# Side-chain requirements of a helical site on stage V sporulation protein T

A surface that mixes hydrocarbon with charge poses a chemical problem: a binder must cover the nonpolar patches without stripping water from polar groups that it cannot pair. The largely helical site considered here, on stage V sporulation protein T from a Clostridiales bacterium, presents leucine, valine, isoleucine and tyrosine among small hydroxyl-bearing residues and charges of both signs. All structures and binding effects described below come from computation, not experiment.

Target sequence: MDQTINDDSDGDPLEIYTDHDGEVVLKKYSPIGEIATIAKDYTDSLYRTLGHIALISDRDAIVAVSGSSKKDSFEKALSTEADQVLKDRSVILKNISDGDRLIPLVPEDDVNQYTAQIICPIVSDAEVVGGLMLLSKESGVRMTNVDLKVVETACAIIGRQMEQ

Starting 75-residue minibinder: SLAAADADADEEELAVAIRFFIYVMTKIYRRRRRNGDEDGNEELFEYFFEELEELFEDEEAIEAARRYLRRLISQ

Co-folded model of the target and the binder:
């Protein structure tokens, strides 16, 4: 029984369907949801290429993780510090081997376990819509300009995809 | 000279960026093919090379990579 509800012509479209158990499900269609669907493709490819934990967030929470357990970061809110980096449109590259003071990505993290990090904002239509992050917790690891250039490329492509 | 040294550094960074792009494009193209929605594939390809041209100076290497990837994806 597929019933279309057309009462609200000025709002976002809604999808109504039933699952295998017959329960009614409502889902709001959103362009951000489309990027989150492919976000894992990007983090998987970053991890495969660079060998570092790769994460993507929207403005609120981590939406994709590769190279570490999902329970560590997936769906967790960003730390205040990481959120501020994105809001400032700053790009950071930090290594403990350089004496840098690293920042936690999520509030629950013990930042003393980090050895290297990159944070780069994803900008779409002149607005910060999320972030792309690399992380290492392995002793002796440094992130370099190679890592940074690949992250910058990925951020730019993602941002353009969100513009349609 | 100094320009040649800069080009060598860009070559390594460019090669890694291209390898990254091959991985992500392969996954996105396969996903879009399964969903029957391939309208954005050409646009994504063009976005990638536009960003490479902004971030890297070796236009000859970028154009060689573009021709190679175009042929690979068209198969």
């Amino acid at each position: 029984m597929d019933q279309t509800i057309n009462d609200d012509s000025d709002g976002d479209p809604l999808e109504i369907y039933t699952d295998h158990d017959g329960e009614v499900v409502l889902k709001k269609y959103s362009p951000i949801g489309e990027i989150a669907t492919i976000a894992k493709d990007y983090t998987d490819s970053l991890y495969r290429t660079l060998g570092h934990i790769a994460l993507i967030s929207d403005r609120d929470a981590i939406v994709a993780v590769s190279g570490s357990s999902k329970k560590d970061s997936f769906e967790k809110a960003l730390s205040t510090e990481a959120d501020q980096v994105l809001k400032d449109r700053s790009v950071i590259l930090k290594n403990i081997s350089d004496g840098d003071r690293l920042i936690p990505l999520v509030p629950e993290d013990d930042v003393n376990q980090y050895t290297a990090q990159i944070i780069c904002p994803i900008v779409s239509d002149a607005e910060v819509v999320g972030g792309l992050m690399l992380l290492s917790k392995e002793s002796g690891v440094r992130m370099t300009n190679v890592d940074l250039k690949v992250v910058e490329t990925a951020c730019a492509i993602i941002g353009r995809q969100m513009e349609q | 000279s100094l320009a040649a040294a800069d080009a060598d550094a860009d070559e390594e960074e460019l090669a890694v960026a291209i390898r990254f792009f091959i991985y992500v494009m392969t996954k996105i193209y396969r996903r879009r093919r399964r969903n029957g929605d391939e309208d954005g594939n050409e646009e994504l390809f063009e976005y990638f090379f536009e960003e490479l041209e902004e971030l890297f100076e070796d236009e000859e290497a970028i154009e060689a990579a573009r021709r190679y990837l175009r042929r690979l994806i068209s198969q």

The binder meets the site mainly through its second and third helices. Every replacement is made in the binder, and each design is built on and compared with the working design, which is initially the starting sequence.

(1) E51I replaces a third-helix glutamate that rests against target A156. Carrying it, the binder is predicted to attach with about equal firmness. Isoleucine also reaches target T153 and I157, but the wider nonpolar contact brings no evident benefit here, and the replacement is not retained.

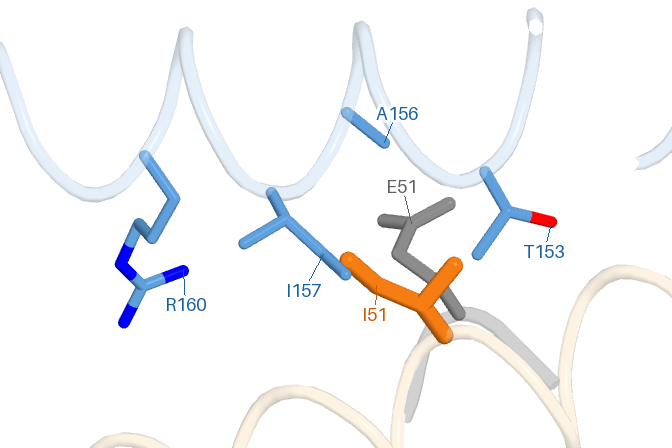
E51I near target T153, A156, I157 and R160, with the old side chain gray, the new one orange and target residues blue, as in all close-ups. The close-ups each come from a single predicted structure, whose polar contacts are dashed; the discussion ignores those that don't recur across predictions.

(2) E13N alters the start of the second helix, where glutamate touches target V146 and K149 and forms a salt bridge with the latter. The variant's predicted grip is far looser than before. Asparagine keeps only V146, and binder F48 loses target T153, although binder Y23 gains a hydrogen bond to target R48. Lost contact with the lysine and asparagine's poor fit to helices may both contribute.

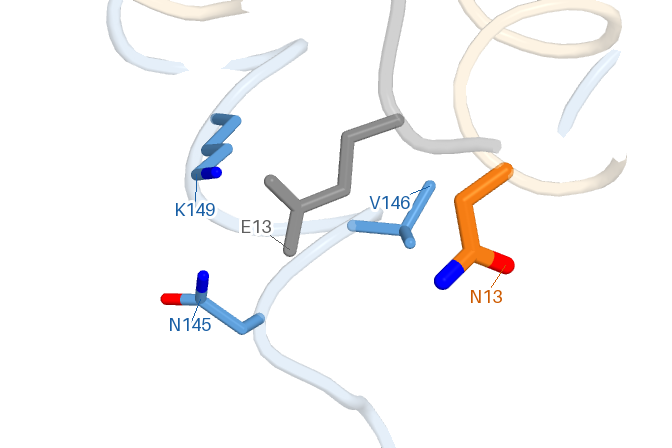
E13N beside target N145, V146 and K149.

(3) F20N/Y23N removes two rings from the second helix: F20 lies among target Y42, S45, L46, T49, V150 and A154, and Y23 against target S45, R48 and T49. Set against the working design, the variant is a much weaker binder in the model. N20 holds only T49, and N23 merely grazes S45 and T49. Small amides probably cannot cover this surface, though the effects of the two replacements cannot be separated.

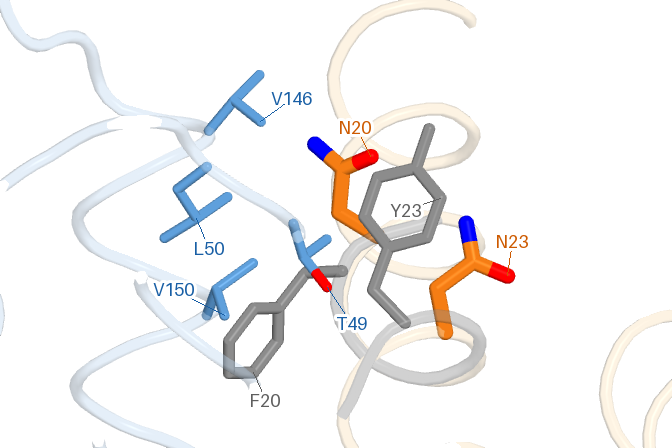
F20N/Y23N with target T49, L50, V146 and V150, the old binder superposed on the new pose.

(4) F20H changes only the phenylalanine in that largely nonpolar pocket. The computed outcome is a greatly destabilized complex. The variant cannot be placed reliably on the target, so its contacts are unknown. A plausible explanation is that histidine's ring nitrogens are costly to bury beside target L46 and V150.

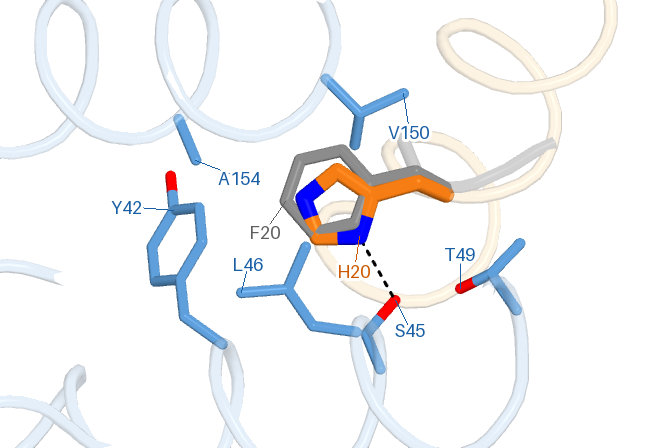
F20H with target Y42, S45, L46, T49, V150 and A154.

(5) E13T/E51G replaces the glutamate paired with target K149 and the one resting on target A156. Placed in the working design, the pair shifts predicted binding unfavorably. Threonine still touches target V146 and K149, without the salt bridge, while glycine makes no lasting contact. New hydrogen bonds from binder Y23 and E43 to target R48 and Q164, respectively, apparently do not compensate. Either replacement could be responsible, and glycine may also loosen its helix.

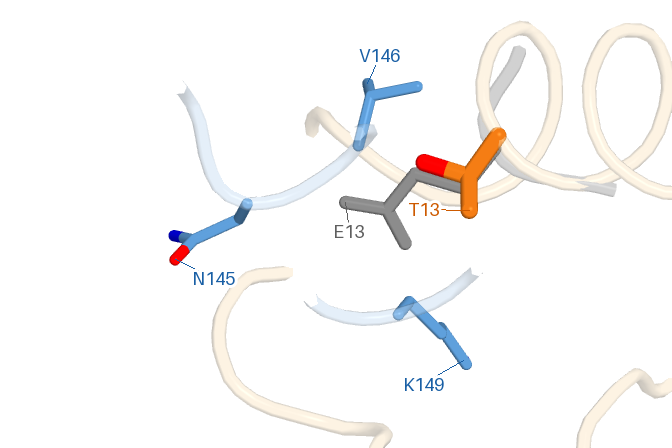
E13T beside target N145, V146 and K149.

(6) Y47Q replaces a third-helix tyrosine lying against target R160. With it, the binder is expected to attach more firmly. Glutamine preserves the R160 contact, and binder L55 gains a backbone hydrogen bond with target K149. A flexible amide may suit this polar edge better than a bulky ring, letting the helix settle differently. Y47Q enters the working design.

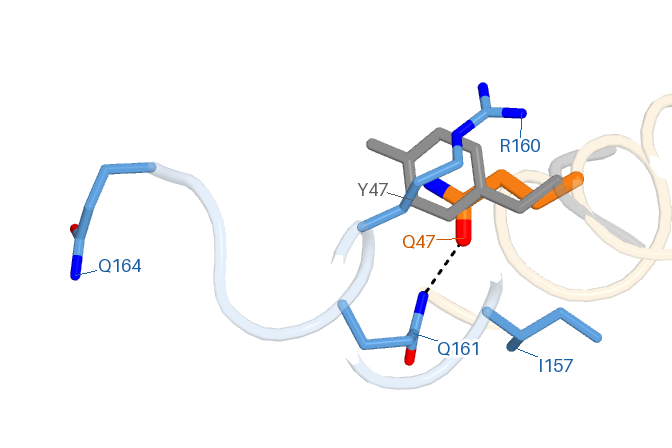
Y47Q among target I157, R160, Q161 and Q164.

(7) V24A/R32E changes two second-helix residues: V24 contacts target D41, Y42 and S45, while R32 only brushes target Q161. The modelled grip is much looser than before. Alanine retains Y42 and a backbone hydrogen bond with S45 but gives up the other close contacts, and E32 finds no consistent partner. Lost valine bulk is a likely cause, although the charge reversal cannot be excluded.

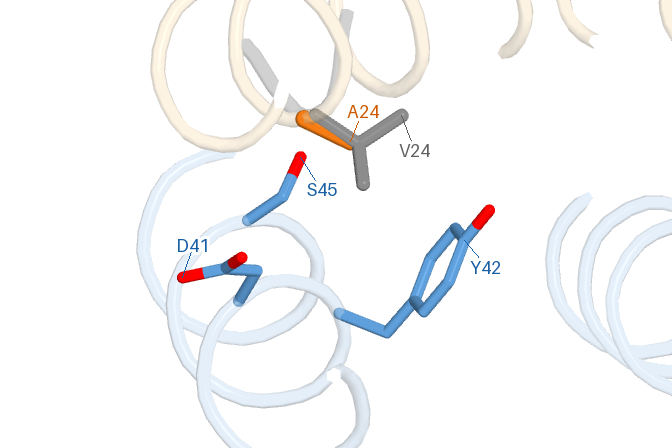
V24A facing target D41, Y42 and S45.

(8) E51L replaces a glutamate that, in the working design, touches target A156 and also forms a salt bridge with target R160. This variant is predicted to be the weaker binder. Leucine contacts A156 and I157 but, unlike isoleucine, misses target T153, and binder L55 loses its backbone hydrogen bond. The added hydrocarbon seems poorly shaped to repay the lost polar interactions.

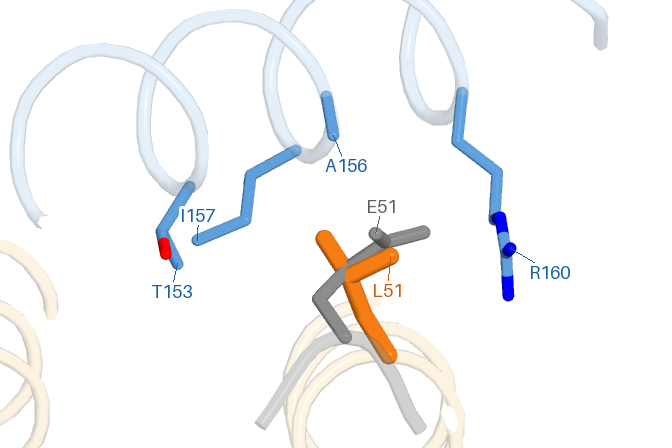
E51L near target T153, A156, I157 and R160.

(9) F20Y adds a hydroxyl to the ring seated between target Y42, L46, V150 and their neighbours. The model indicates strong destabilization of the complex. Tyrosine keeps the pocket contacts and hydrogen-bonds to the backbone of target Y42, and binder F21 reaches target I157. However, binder Y23 loses target S45 and T49, and binder K27 loses close contact with target D44. Accommodating the hydroxyl may displace the helix.

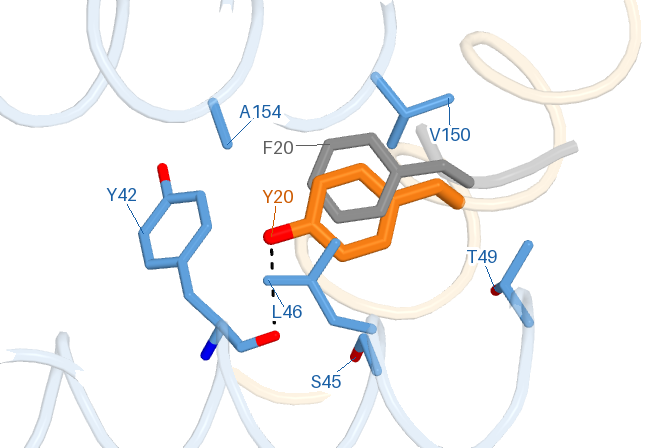
F20Y with target Y42, S45, L46, T49, V150 and A154.

(10) K27S/Q47E replaces the lysine that touches target D41 and forms a salt bridge with target D44, together with the glutamine beside target R160. The pair leaves computed binding about where it was. Serine hydrogen-bonds to D41, and glutamate maintains contact with R160. The D44 salt bridge may be dispensable, or the two effects may cancel. Neither replacement is retained.

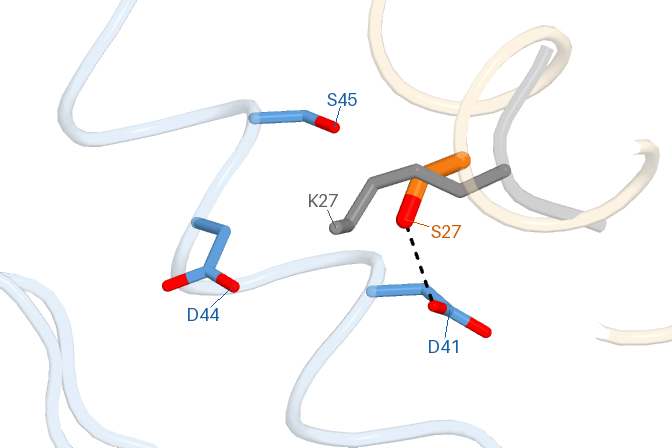
K27S facing target D41, D44 and S45.

(11) V16R replaces a second-helix valine set against target V146 and V150. Carrying it, the binder is predicted to attach less firmly. Arginine keeps V146 but loses V150, suggesting that a long, charged side chain cannot substitute for compact hydrocarbon against these valines.

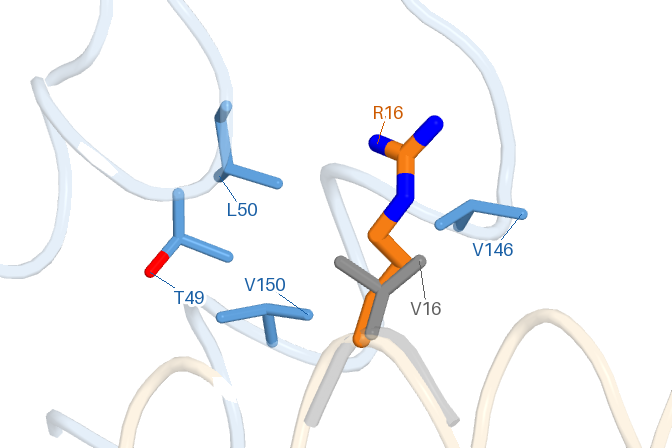
V16R near target T49, L50, V146 and V150.

(12) F48Y modifies the third-helix ring that covers target T153 and I157. The expected grip is looser than before. Tyrosine touches the same residues, so the contacts do not explain the loss; partial burial of the hydroxyl is one possibility.

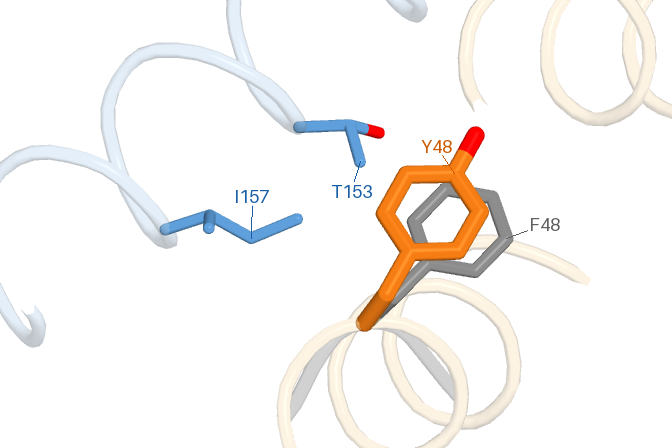
F48Y against target T153 and I157.

(13) F20L puts an aliphatic side chain in place of the ring that spans the pocket from target Y42 to V150. The variant and the working design are roughly equivalent binders in the model. Leucine contacts target S45, L46 and V150, while binder V24 and I28 lose some contact with the target. Given the histidine and tyrosine results, nonpolar character seems to matter more here than aromaticity. Phenylalanine stays.

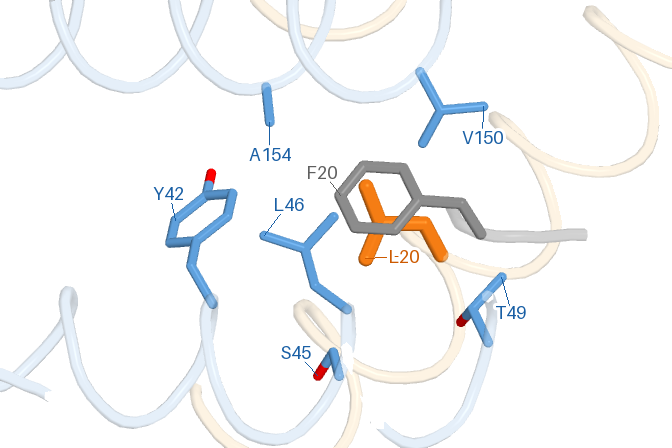
F20L with target Y42, S45, L46, T49, V150 and A154.

(14) E13D/L55E shortens the glutamate beside target N145, V146 and K149, and replaces a third-helix leucine that touches target T153 and makes a backbone hydrogen bond with K149. The predicted outcome is a less stable complex. Aspartate keeps V146 and the salt bridge but no longer lies along K149, while E55 loses the leucine's contacts and approaches the negative charge of target E152. Repulsion is plausible, but its share cannot be isolated.

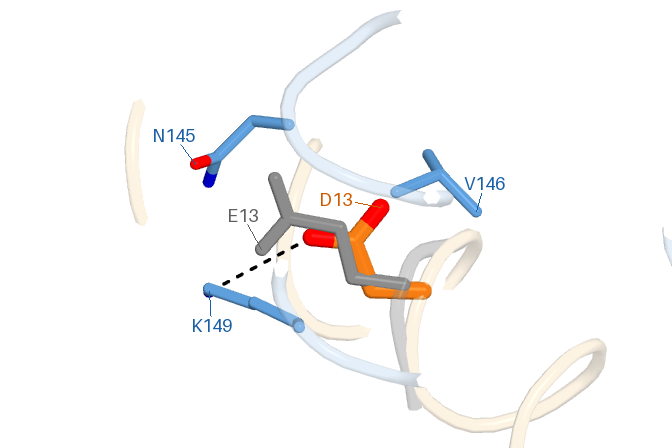
E13D beside target N145, V146 and K149.

(15) Y23F removes the hydroxyl from the ring lying across target S45, R48 and T49. In the working design, it leaves modelled binding essentially unchanged. Phenylalanine preserves these contacts, and binder E51 moves against target R160. The ring thus appears to provide the useful surface, with little help from the hydroxyl. Tyrosine remains in place.

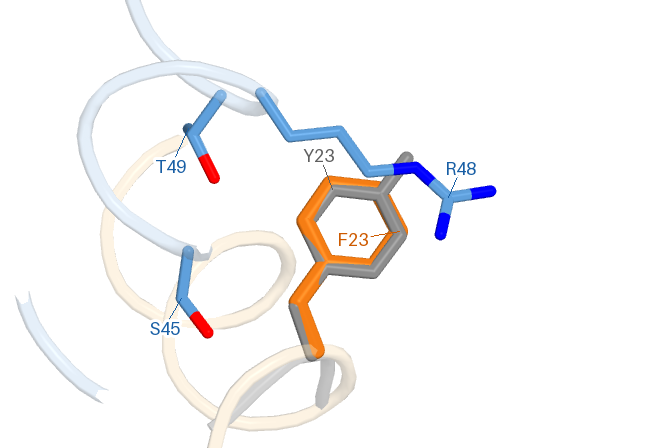
Y23F across target S45, R48 and T49.

(16) V16P/L55V replaces the valine against target V146 and V150 and the leucine near target K149 and T153. With both, the binder is expected to attach far less firmly. Proline loses V150, V55 keeps T153 but not the backbone hydrogen bond, and binder Y23, V24 and K27 all shed contacts. Proline may distort the second helix by interrupting its hydrogen bonding, though L55V could also contribute.

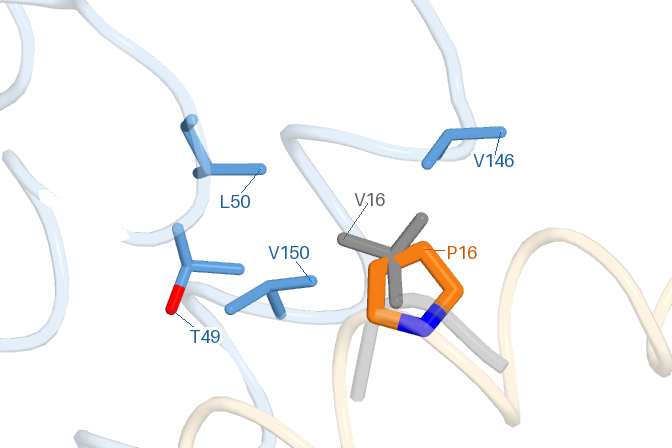
V16P near target T49, L50, V146 and V150.

(17) E13P replaces the glutamate that opens the second helix, touching target N145 and V146 and pairing with target K149. The predicted grip is tighter than before. Proline rests against V146 and K149 without a salt bridge, and binder L55 gains contact with target E152. Proline is well suited to the start of a helix, where its ring may fix the backbone while supplying nonpolar contact. E13P joins Y47Q in the working design.

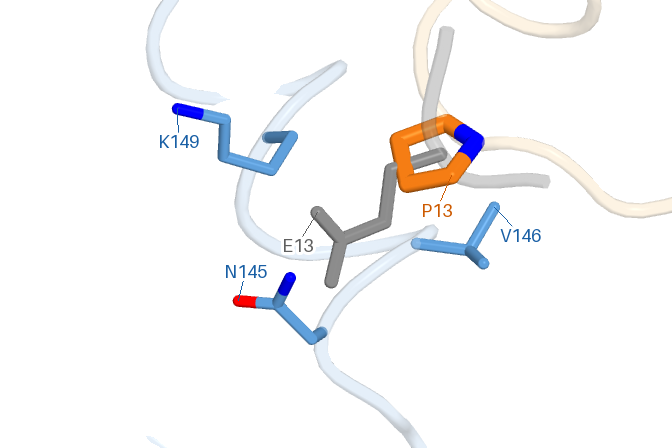
E13P beside target N145, V146 and K149.

(18) E51I/L55R replaces the glutamate that touches target A156 and I157 and pairs with target R160, along with the leucine against target E152 and T153. Set against the working design, the variant is a stronger binder by computation. Isoleucine covers T153, A156, I157 and R160, binder E54 takes over the salt bridge, and binder F48 leaves T153. Arginine keeps the backbone hydrogen bond with target K149 and lies against E152, whose charge it may complement. E51I alone was neutral, but in an earlier background, so the credit belongs to the pair. Both are carried forward.

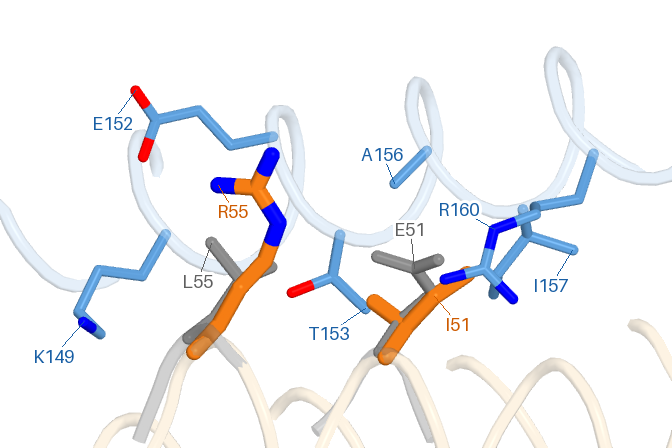
E51I/L55R along target K149, E152, T153, A156, I157 and R160.

(19) L44I/F48H changes the third-helix residues that contact target Q161 and I157, respectively. The pair is predicted to destabilize the complex. Isoleucine only skims Q161, while histidine touches I157 and Q161 and hydrogen-bonds to target Y42. Binder F21 gains contacts, but binder I51 loses target T153 and binder R55 shifts from target E152 to T153. A polar ring may be unwelcome at position 48, as F48Y also suggests, although L44I could share responsibility.

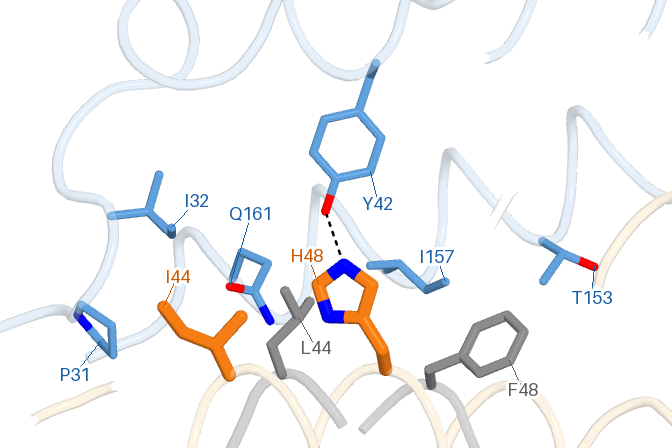
L44I/F48H with target P31, I32, Y42, T153, I157 and Q161.

The best design overall is design 18, which carries E13P/Y47Q/E51I/L55R and is predicted to bind far more strongly than the starting sequence, through a confidently modelled interface.

Final sequence: SLAAADADADEEPLAVAIRFFIYVMTKIYRRRRRNGDEDGNEELFEQFFEILEERFEDEEAIEAARRYLRRLISQ

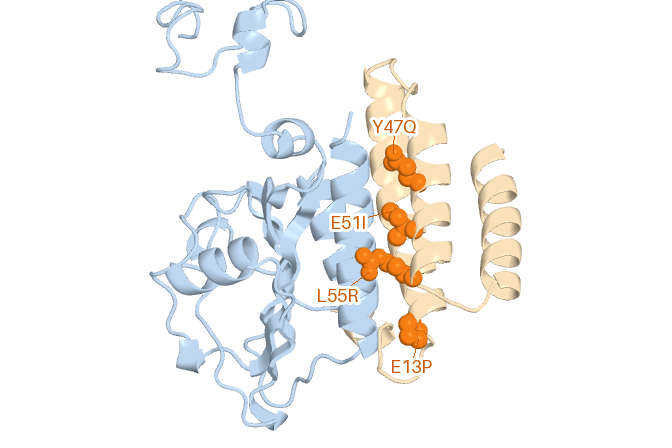
The final complex, with the target pale blue, the binder pale orange and side chains that differ from the start shown as orange spheres.

For this target, the predictions favor a nonpolar core on the binder's second helix. Position 20 needs phenylalanine or leucine against target L46 and V150, and position 16 suits valine against target V146 and V150. Either tyrosine or phenylalanine serves at 23, and valine is probably worth keeping at 24. Proline is favored at 13, where the helix begins. On the third helix, the preferred combination is phenylalanine at 48 against target I157, glutamine at 47 beside target R160, and isoleucine at 51 together with arginine at 55 near target E152. Binder K27, R31, E50 and E54 supply salt bridges around this core, though none is shown to be essential.

The predictions disfavor polar rings at binder positions 20 and 48, asparagine at 13, arginine at 16 and leucine at 51. Less certainly, because they appear only in pairs, they also argue against proline at 16, alanine at 24, glycine at 51 and an acid at 55. An additional hydrogen bond appears to be worth little when it disturbs the nonpolar fit.